# Single changes to a minibinder against a Bacteroidota glyoxalase

Target, a glyoxalase from Bacteroidota (possibly one domain of it): MDNQSYRSGQIFWSDLTTENASNVRDFYQQVAGWKVEEIPMKDGEAQYEDYVMKDAEDIPTGGICHLRGVNTGIPNQWILYINVDNLAESIQKASELGGTLVHESRNKEGKLNYVIFQDPSGACFGLASTT

Starting binder, 94 residues: MTMLEEFLKEYKKVFGSGPNNGQNGALLFMVMLPKYRRVLKKYGVTEYITEEDLKDVVKFMFKYGSDPKELLEKYKKNPKIRKILELLDSKRKR

Co-folded model of the target and the binder:
């Protein structure tokens, strides 16, 4: 039923970056009954899959991604992602208000895909623009 | 070069390349899916395709979109993706 863009400020996703992602995928399949949708990935000549995990009704519920390459430095924890209208503006505000940038992802043109911050209390969270 | 090949180059300019090396694929898929849906809806394509068709287009671009030559090679060999993109091209030109 998700044919619309996410709303501004909505927590739209949870994502885990981890070593041994396929074993961790299997862990959550057994513990939570999650189903797997494979997302094809290419990194140079390497081909692999990251995992969109789905609930009992096939609704995407979280991601499990390999800790590799440019993902070095992403904390090994479930990170919630908030949809914002203007990613660059939200980053500037987060920095001004005592947040600390942990990680950023850019496309080939240098445009941001998403970021991870720590808030002033030390909790990690993500920001992305889905528009 | 065919008109379809020229359209694919323009389509790639709108959506960009596939993910940069080693990014979080599940997260990026969830970020990009609504962007792709928005474009296809703008041109009236979404009423002719399923949600699974939309996901297949995004996965195709994730797999092949970073290499223009491979993209065009694989596009020619994928009748489903070809049909969807040709529909988009015909709607865009109206």
């Amino acid at each position: 039923m998700d044919n619309q863009s996410y709303r501004s400020g909505q927590i739209f996703w949870s994502d885990l970056t981890t070593e041994n992602a396929s074993n961790v995928r299997d862990f959550y399949q057994q513990v939570a009954g999650w189903k797997v949708e494979e997302i094809p990935m290419k990194d140079g000549e390497a081909q692999y899959e990251d995992y969109v995990m789905k609930d009992a009704e096939d609704i995407p519920t979280g991601g499990i991604c390999h800790l590799r390459g440019v993902n070095t430095g992403i904390p090994n924890q479930w990170i919630l992602y908030i949809n914002v209208d203007n990613l660059a503006e939200s980053i500037q505000k987060a920095s001004e208000l005592g947040g600390t940038l942990v990680h950023e992802s850019r496309n080939k043109e240098g445009k941001l895909n998403y970021v991870i911050f720590q808030d002033p209390s030390g909790a990690c969270f993500g920001l992305a623009s889905t528009t | 070069m065919t008109m379809l090949e020229e359209f694919l180059k323009e389509y790639k300019k709108v959506f960009g390349s596939g993910p940069n090396n080693g990014q979080n694929g599940a997260l990026l898929f969830m970020v990009m899916l609504p962007k792709y849906r928005r474009v296809l809806k703008k041109y009236g394509v979404t009423e002719y395709i399923t949600e699974e068709d939309l996901k297949d287009v995004v996965k195709f671009m994730f797999k092949y979109g970073s290499d223009p030559k491979e993209l065009l090679e694989k596009y020619k060999k994928n009748p489903k993706i070809r049909k969807i993109l040709e529909l988009l091209d015909s709607k865009r030109k109206r």

The site lies across the target's strands and adjoining loops. It includes aromatic residues (Phe12, Trp13, Tyr81, Tyr114), a polar cluster (Asp15, Thr17, Asn71), the stretch from Glu37 to Asp43, the loop around Lys108 and both chain ends. The binder meets it mainly through helix 2, the loop before that helix, and helix 3.

All structures and outcomes here are computed predictions, and none is measured.

## Step 1: Glu51→Asp

Binder Glu51, in helix 3, only grazes the target's Asp2 and Asn3. When Glu51→Asp is modeled, the complex is destabilized.

Asp51 makes no lasting contact, and the salt bridge from binder Glu70 to target Lys42 disappears. The shorter side chain keeps its negative charge and may suit the helix less well. The starting design remains the running best.

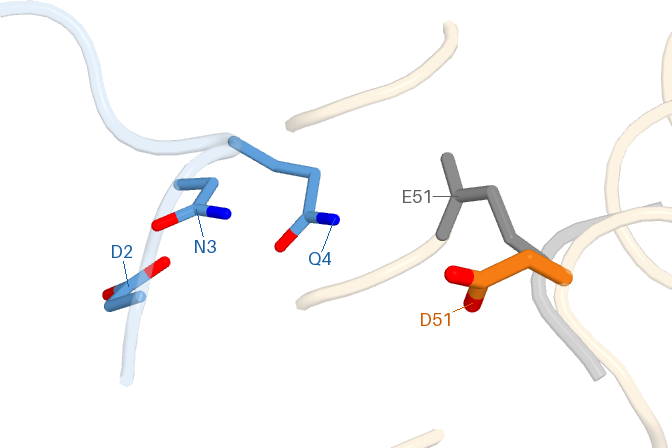
Glu51→Asp near target Asp2, Asn3 and Gln4, with the old side chain gray, the new one orange and target residues blue. In every panel, a dashed line is a polar contact in that particular model; the text counts only contacts that most of the models share.

## Step 2: Lys63→Tyr

Binder Lys63, in helix 3, rests against target Pro40. Tyrosine here is predicted to leave the binder holding the target less tightly.

The ring reaches target Pro40, Met41 and Lys42 and hydrogen-bonds to Gln47, but binder Glu70 loses its salt bridge and binder Ser66 its hydrogen bond. The local gains may not repay these losses, and Lys63 stays.

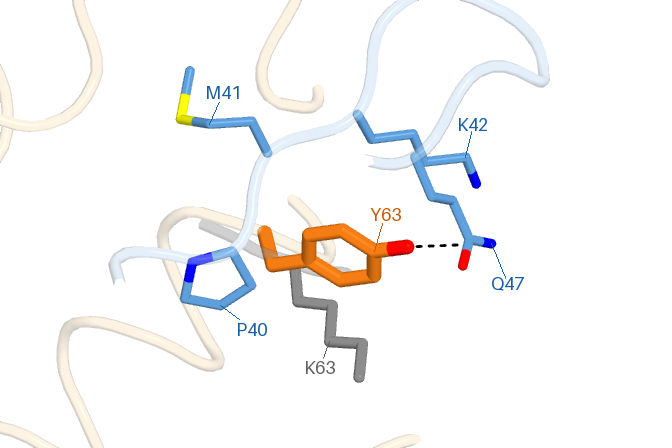
Lys63→Tyr beside target Pro40, Met41, Lys42 and Gln47.

## Step 3: Ser66→Val

Binder Ser66, in the loop after helix 3, hydrogen-bonds through its backbone to target Lys108. Under Ser66→Val, predicted affinity falls sharply.

No reliable placement on the target emerges. Valine could make the same backbone bond, so the likelier problem is that its branched side chain disfavors the loop's shape. Ser66 stays.

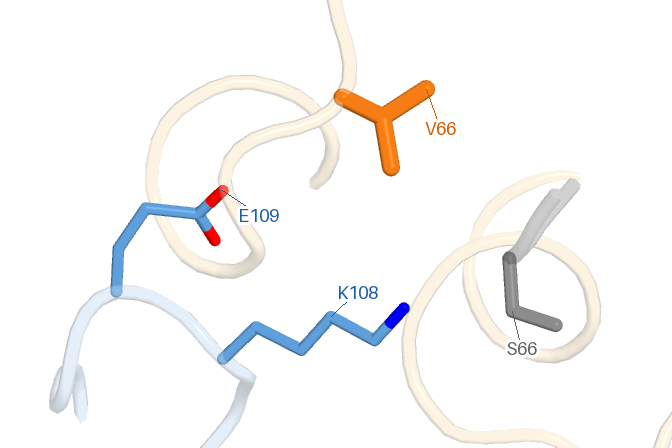
Ser66→Val laid onto the earlier design's pose, near target Lys108 and Glu109.

## Step 4: Leu27→Tyr

Binder Leu27, in helix 2, nestles against target Trp13, Asp15, Tyr81 and Tyr114. Relative to the running best, the tyrosine variant reduces computed binding.

Tyr27 keeps the aromatic partners and trades target Asp15 for Phe12, while binder Asn24, Ala26 and Leu28 each lose a contact. The larger ring probably displaces its neighbors, and the change is dropped.

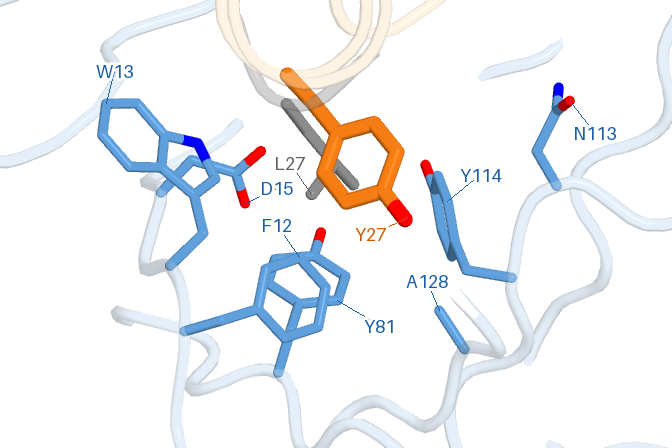
Leu27→Tyr among target Phe12, Trp13, Asp15, Tyr81 and Tyr114.

## Step 5: Asn24→Val

Binder Asn24, just before helix 2, hydrogen-bonds to target Asp15, Thr17 and Asn71. It also touches target Cys65 and bonds through its backbone to Tyr114. With valine in place, the target is predicted to be engaged far worse than by the running best.

The variant has no dependable docked position. Asparagine's amide both donates and accepts hydrogen bonds, and valine's side chain does neither, which probably leaves the polar cluster unsatisfied. Asn24 stays.

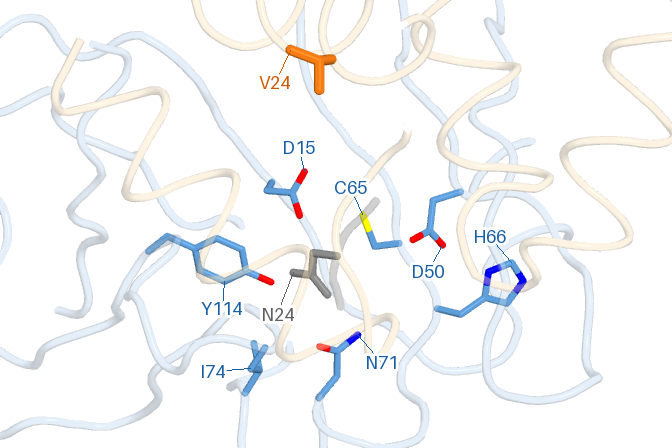
Asn24→Val laid onto the earlier design's pose, near target Asp15, Cys65, Asn71 and Tyr114.

## Step 6: Glu51→Arg

Binder Glu51 still only brushes target Asp2 and Asn3. Arginine here seems to help predicted binding.

Arg51 itself just skims target Asp2 and Ile59. Elsewhere, binder Val14 gains a backbone hydrogen bond to target Asn113, and binder Asn21 bonds to the backbone of target Arg106, while a few other contacts lapse. A positive charge may suit the nearby target Asp2 and Asp58 better than glutamate or aspartate does, though no salt bridge forms. This variant becomes the running best.

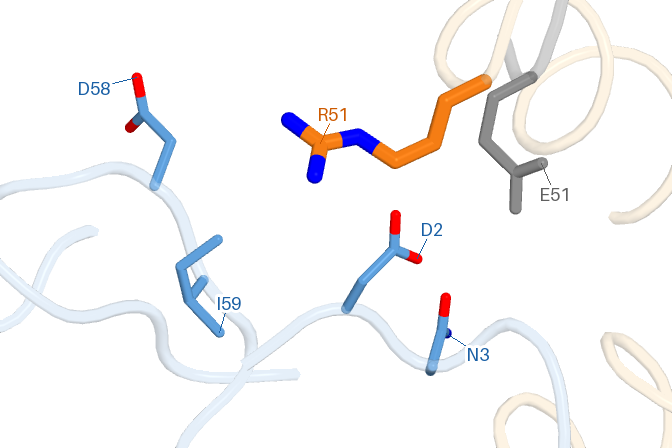
Glu51→Arg near target Asp2, Asn3, Asp58 and Ile59.

## Step 7: Lys35→Arg

Binder Lys35, in helix 2, lies against target Thr130 and hydrogen-bonds to the backbone of Thr131. When Lys35→Arg is modeled, the complex is strongly destabilized.

Arg35 bonds to the backbone of target Ser129 and Thr131 but no longer leans on Thr130. Lysine's slimmer tip may fit this chain end better, although the contacts hardly explain so large a drop. Lys35 stays.

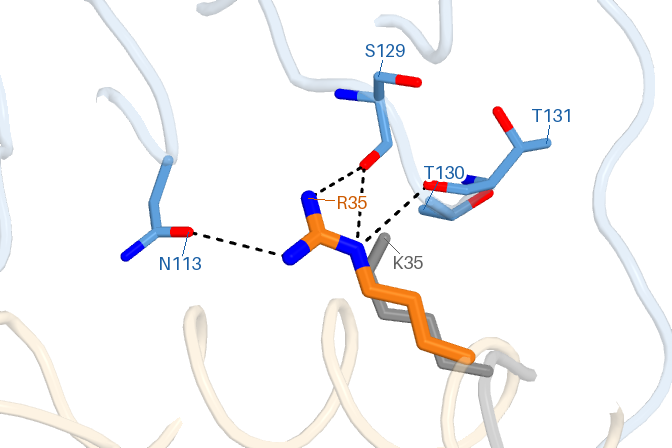
Lys35→Arg beside target Ser129, Thr130 and Thr131.

## Step 8: Ala26→Met

Binder Ala26, in helix 2, sits against target Val52 and Gly63. Methionine is expected to leave the binder holding the target far less tightly.

No trustworthy complex emerges. A methyl group facing a glycine suggests a very close approach, with probably no room for a long side chain. Ala26 stays.

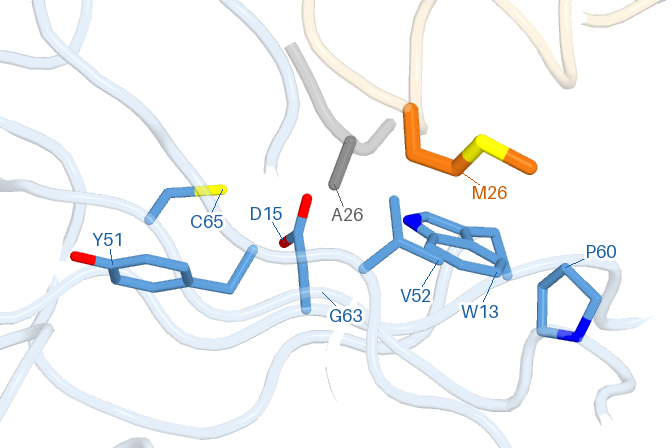
Ala26→Met near target Trp13, Val52, Pro60 and Gly63.

## Step 9: Leu33→Ile

Binder Leu33, in helix 2, has no lasting target contact. Under Leu33→Ile, computed affinity goes down steeply.

Ile33 makes none either. Binder Val14 loses its bond to target Asn113 and binder Lys35 gains one to target Ser129, which explains little. Branching close to the backbone may disturb the helix that carries much of the interface. Leu33 stays.

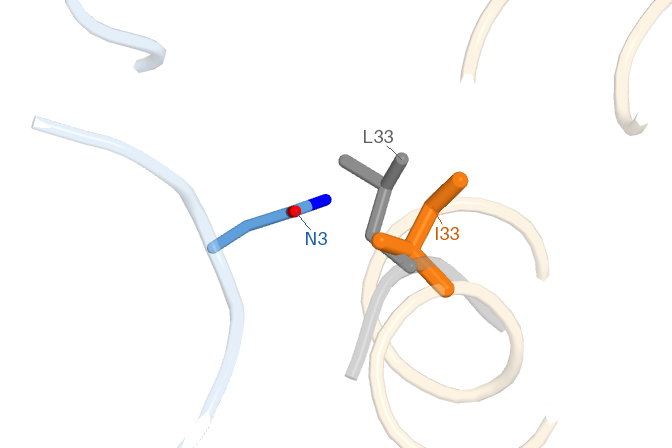
Leu33→Ile with target Asn3.

## Step 10: Asn21→Asp

In the running best, binder loop residue Asn21 touches target Val70, Asn107 and Lys108 and hydrogen-bonds to the backbone of Arg106. The aspartate variant greatly reduces predicted binding.

Asp21 gives up these contacts and lies against target Asp43 instead. Losing the amide's hydrogen-bond donor and bringing two acids together could both contribute. The change is dropped.

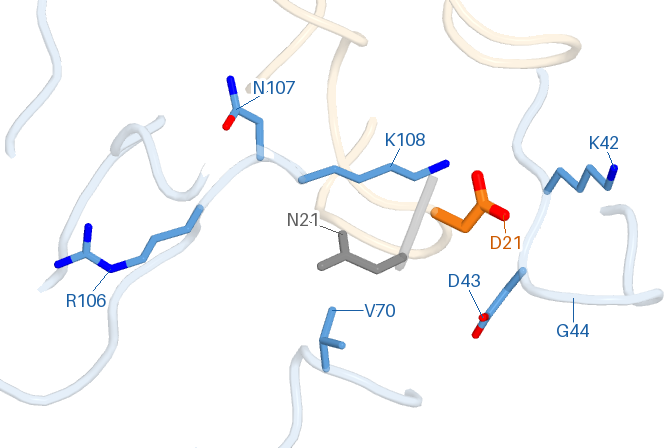
Asn21→Asp among target Asp43, Val70, Arg106, Asn107 and Lys108.

## Step 11: Leu27→Val

Binder Leu27 now contacts target Phe12, Trp13, Tyr81 and Tyr114. With valine in place, the modeled binder engages the target less well than the running best does.

Val27 loses target Phe12, and it touches and backbone-bonds to Asp15, while binder Asn24 loses its own bond to that aspartate. Since larger tyrosine and smaller valine both fall short, leucine probably matches the pocket's size and shape. Leu27 stays.

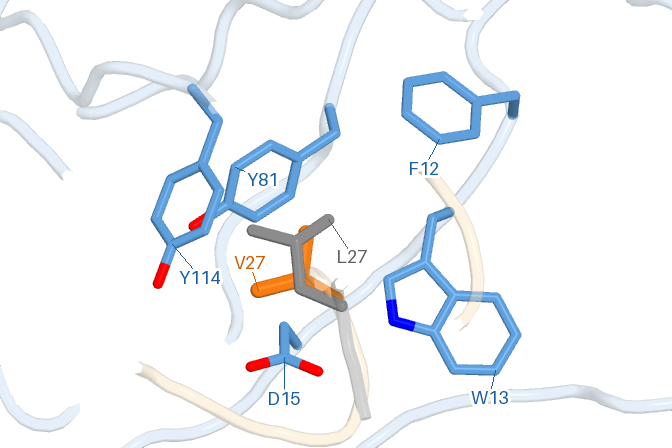
Leu27→Val among target Phe12, Trp13, Asp15, Tyr81 and Tyr114.

## Step 12: Glu70→Tyr

Binder Glu70, in helix 4, forms a salt bridge with target Lys42. Tyrosine seems to hurt predicted binding badly.

Tyr70 finds no stable target partner. The neutral ring cannot replace the charge pair, which is the likely cost, so Glu70 stays.

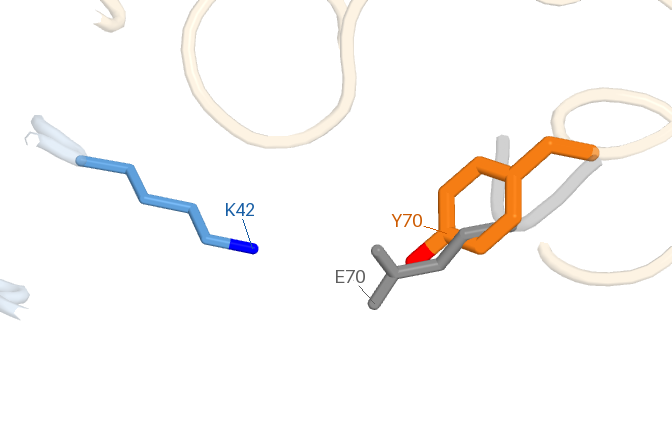
Glu70→Tyr near target Lys42.

## Step 13: Asn78→Asp

Binder Asn78 sits in a loop and makes no lasting target contact. When Asn78→Asp is modeled, the complex is stabilized.

Asp78 also stays clear of the target. However, binder Asn20 and Gly22 gain backbone-to-backbone hydrogen bonds with target Gly44 and Lys42, respectively, and Gly22 also bonds to target Tyr48. The effect appears indirect, and the contacts do not show how it travels. This variant, which retains Arg51, becomes the running best.

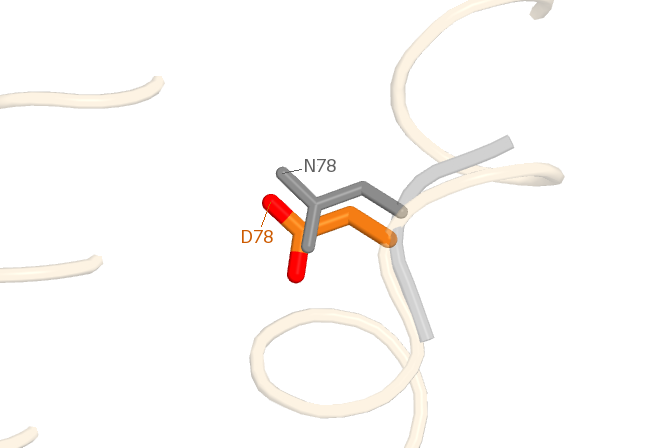
Asn78→Asp, with no target residue close enough to draw.

## Step 14: Asn24→Asp

Binder Asn24 still hydrogen-bonds to target Asp15, Thr17, Asn71 and Tyr114 and touches Cys65. Aspartate is predicted to leave the binder holding the target less tightly.

Asp24 keeps none of these contacts, and binder Asn20 and Asn21 lose some of theirs. Like valine, aspartate has no side-chain donor, and its charge probably repels target Asp15. Asn24 stays.

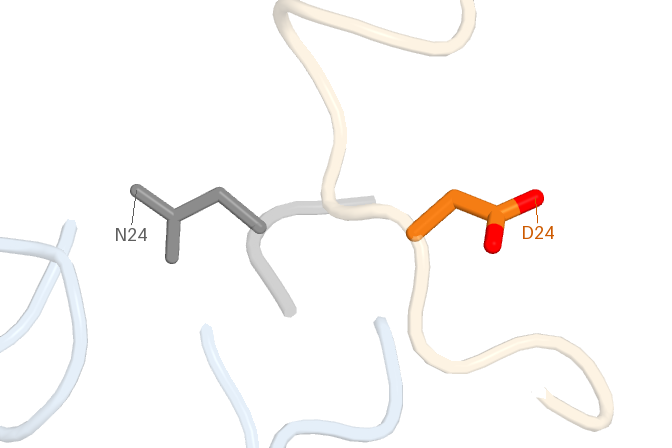
Asn24→Asp with the old binder laid onto the new pose and no target residue close enough to draw.

## Step 15: Gln23→Gly

Binder loop residue Gln23 hydrogen-bonds to target Ser105 and Asn113 and to the backbone of Ser105 and Arg106. It also lies against target Arg106 and Asn107. Under Gln23→Gly, predicted affinity goes down.

Gly23 makes only a backbone bond to target Asn71, and binder Val14 loses its bonds to target Asn107 and Asn113. Removing the side chain probably both frees the loop and weakens its hold, despite some new contacts nearby. Gln23 stays.

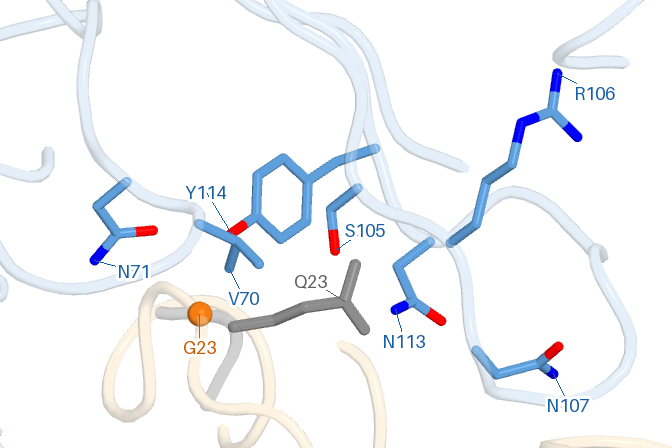
Gln23→Gly near target Asn71, Ser105, Arg106, Asn107 and Asn113.

## Step 16: Arg37→His

Binder Arg37, in helix 2, rests on target Asn3. Relative to the running best, the histidine variant sharply reduces computed binding.

His37 touches target Gln4 instead, and the binder's loop contacts rearrange, with Asn20 losing its backbone bond to target Gly44. Arginine's reach or charge may matter near the target's acidic Asp2, but the size of the drop is unexplained. Arg37 stays.

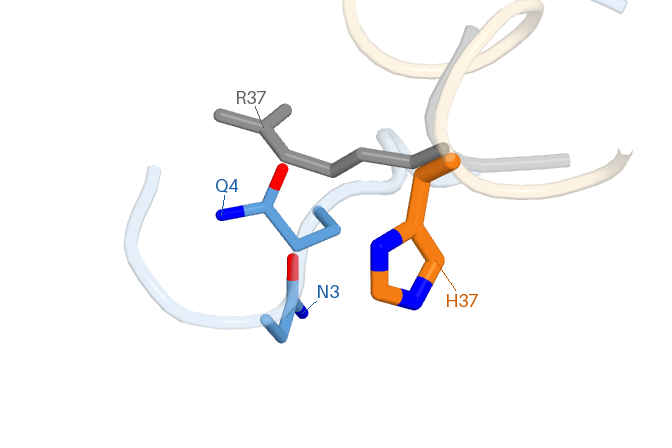
Arg37→His beside target Asn3 and Gln4.

## Step 17: Lys35→Ala

Binder Lys35 still touches target Thr130 and hydrogen-bonds to the backbone of Thr131. With alanine in place, the target is predicted to be engaged less well than by the running best.

Ala35 loses both contacts, and binder Asn20 and Gly22 lose their backbone bonds to target Gly44 and Lys42. Alanine and arginine both give up target Thr130, suggesting that lysine's fit there matters. Lys35 stays.

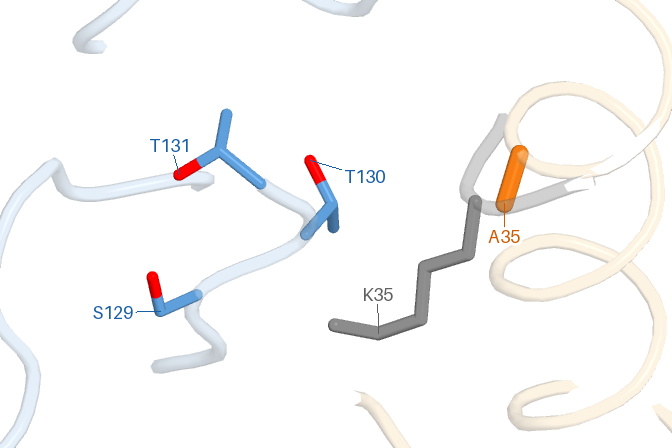
Lys35→Ala beside target Ser129, Thr130 and Thr131.

## The resulting design

The overall best comes from step 13 and carries Glu51→Arg and Asn78→Asp. Its interface is modeled with confidence, and it is predicted to bind far better than the starting design.

Final sequence: MTMLEEFLKEYKKVFGSGPNNGQNGALLFMVMLPKYRRVLKKYGVTEYITREDLKDVVKFMFKYGSDPKELLEKYKKDPKIRKILELLDSKRKR

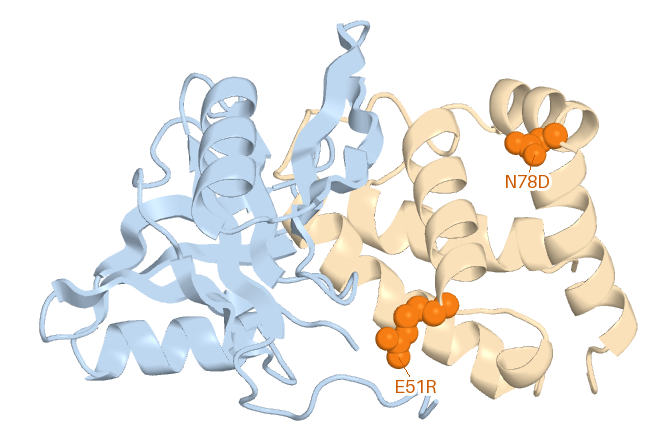
The whole final complex, with the target pale blue, the binder pale orange and the changed side chains, Arg51 and Asp78, as orange spheres.

## What this target wants from a binder

The predictions favor neutral amides in the binder's loop. Binder Asn24 serves target Asp15, Thr17 and Asn71, while binder Asn21 and Gln23 hold the target stretch from Ser105 to Lys108. Aspartate at 21 or 24, valine at 24 and glycine at 23 all lower predicted binding.

On binder helix 2, they favor a close fit: small Ala26 against target Val52 and Gly63, and mid-sized Leu27 among the target's aromatics. Binder Phe29, Met30, Val31 and Phe62 add hydrophobic contacts but are untested. Toward the edges, long charged side chains are preferred, with binder Lys35 at the target's C terminus, Arg37 at its N terminus, Lys63 on target Pro40 and Glu70 paired with target Lys42. Binder Lys55 and Lys59, also untested, pair with target Glu37.

The predictions argue against extra bulk at binder positions 26 and 27 and against side chains that branch near the backbone at 33 and 66. More local contacts need not help, as tyrosine at 63 shows. Both retained changes, Arg51 and Asp78, alter charge at positions that hardly meet the target, so such positions are worth exploring while the central contacts are preserved.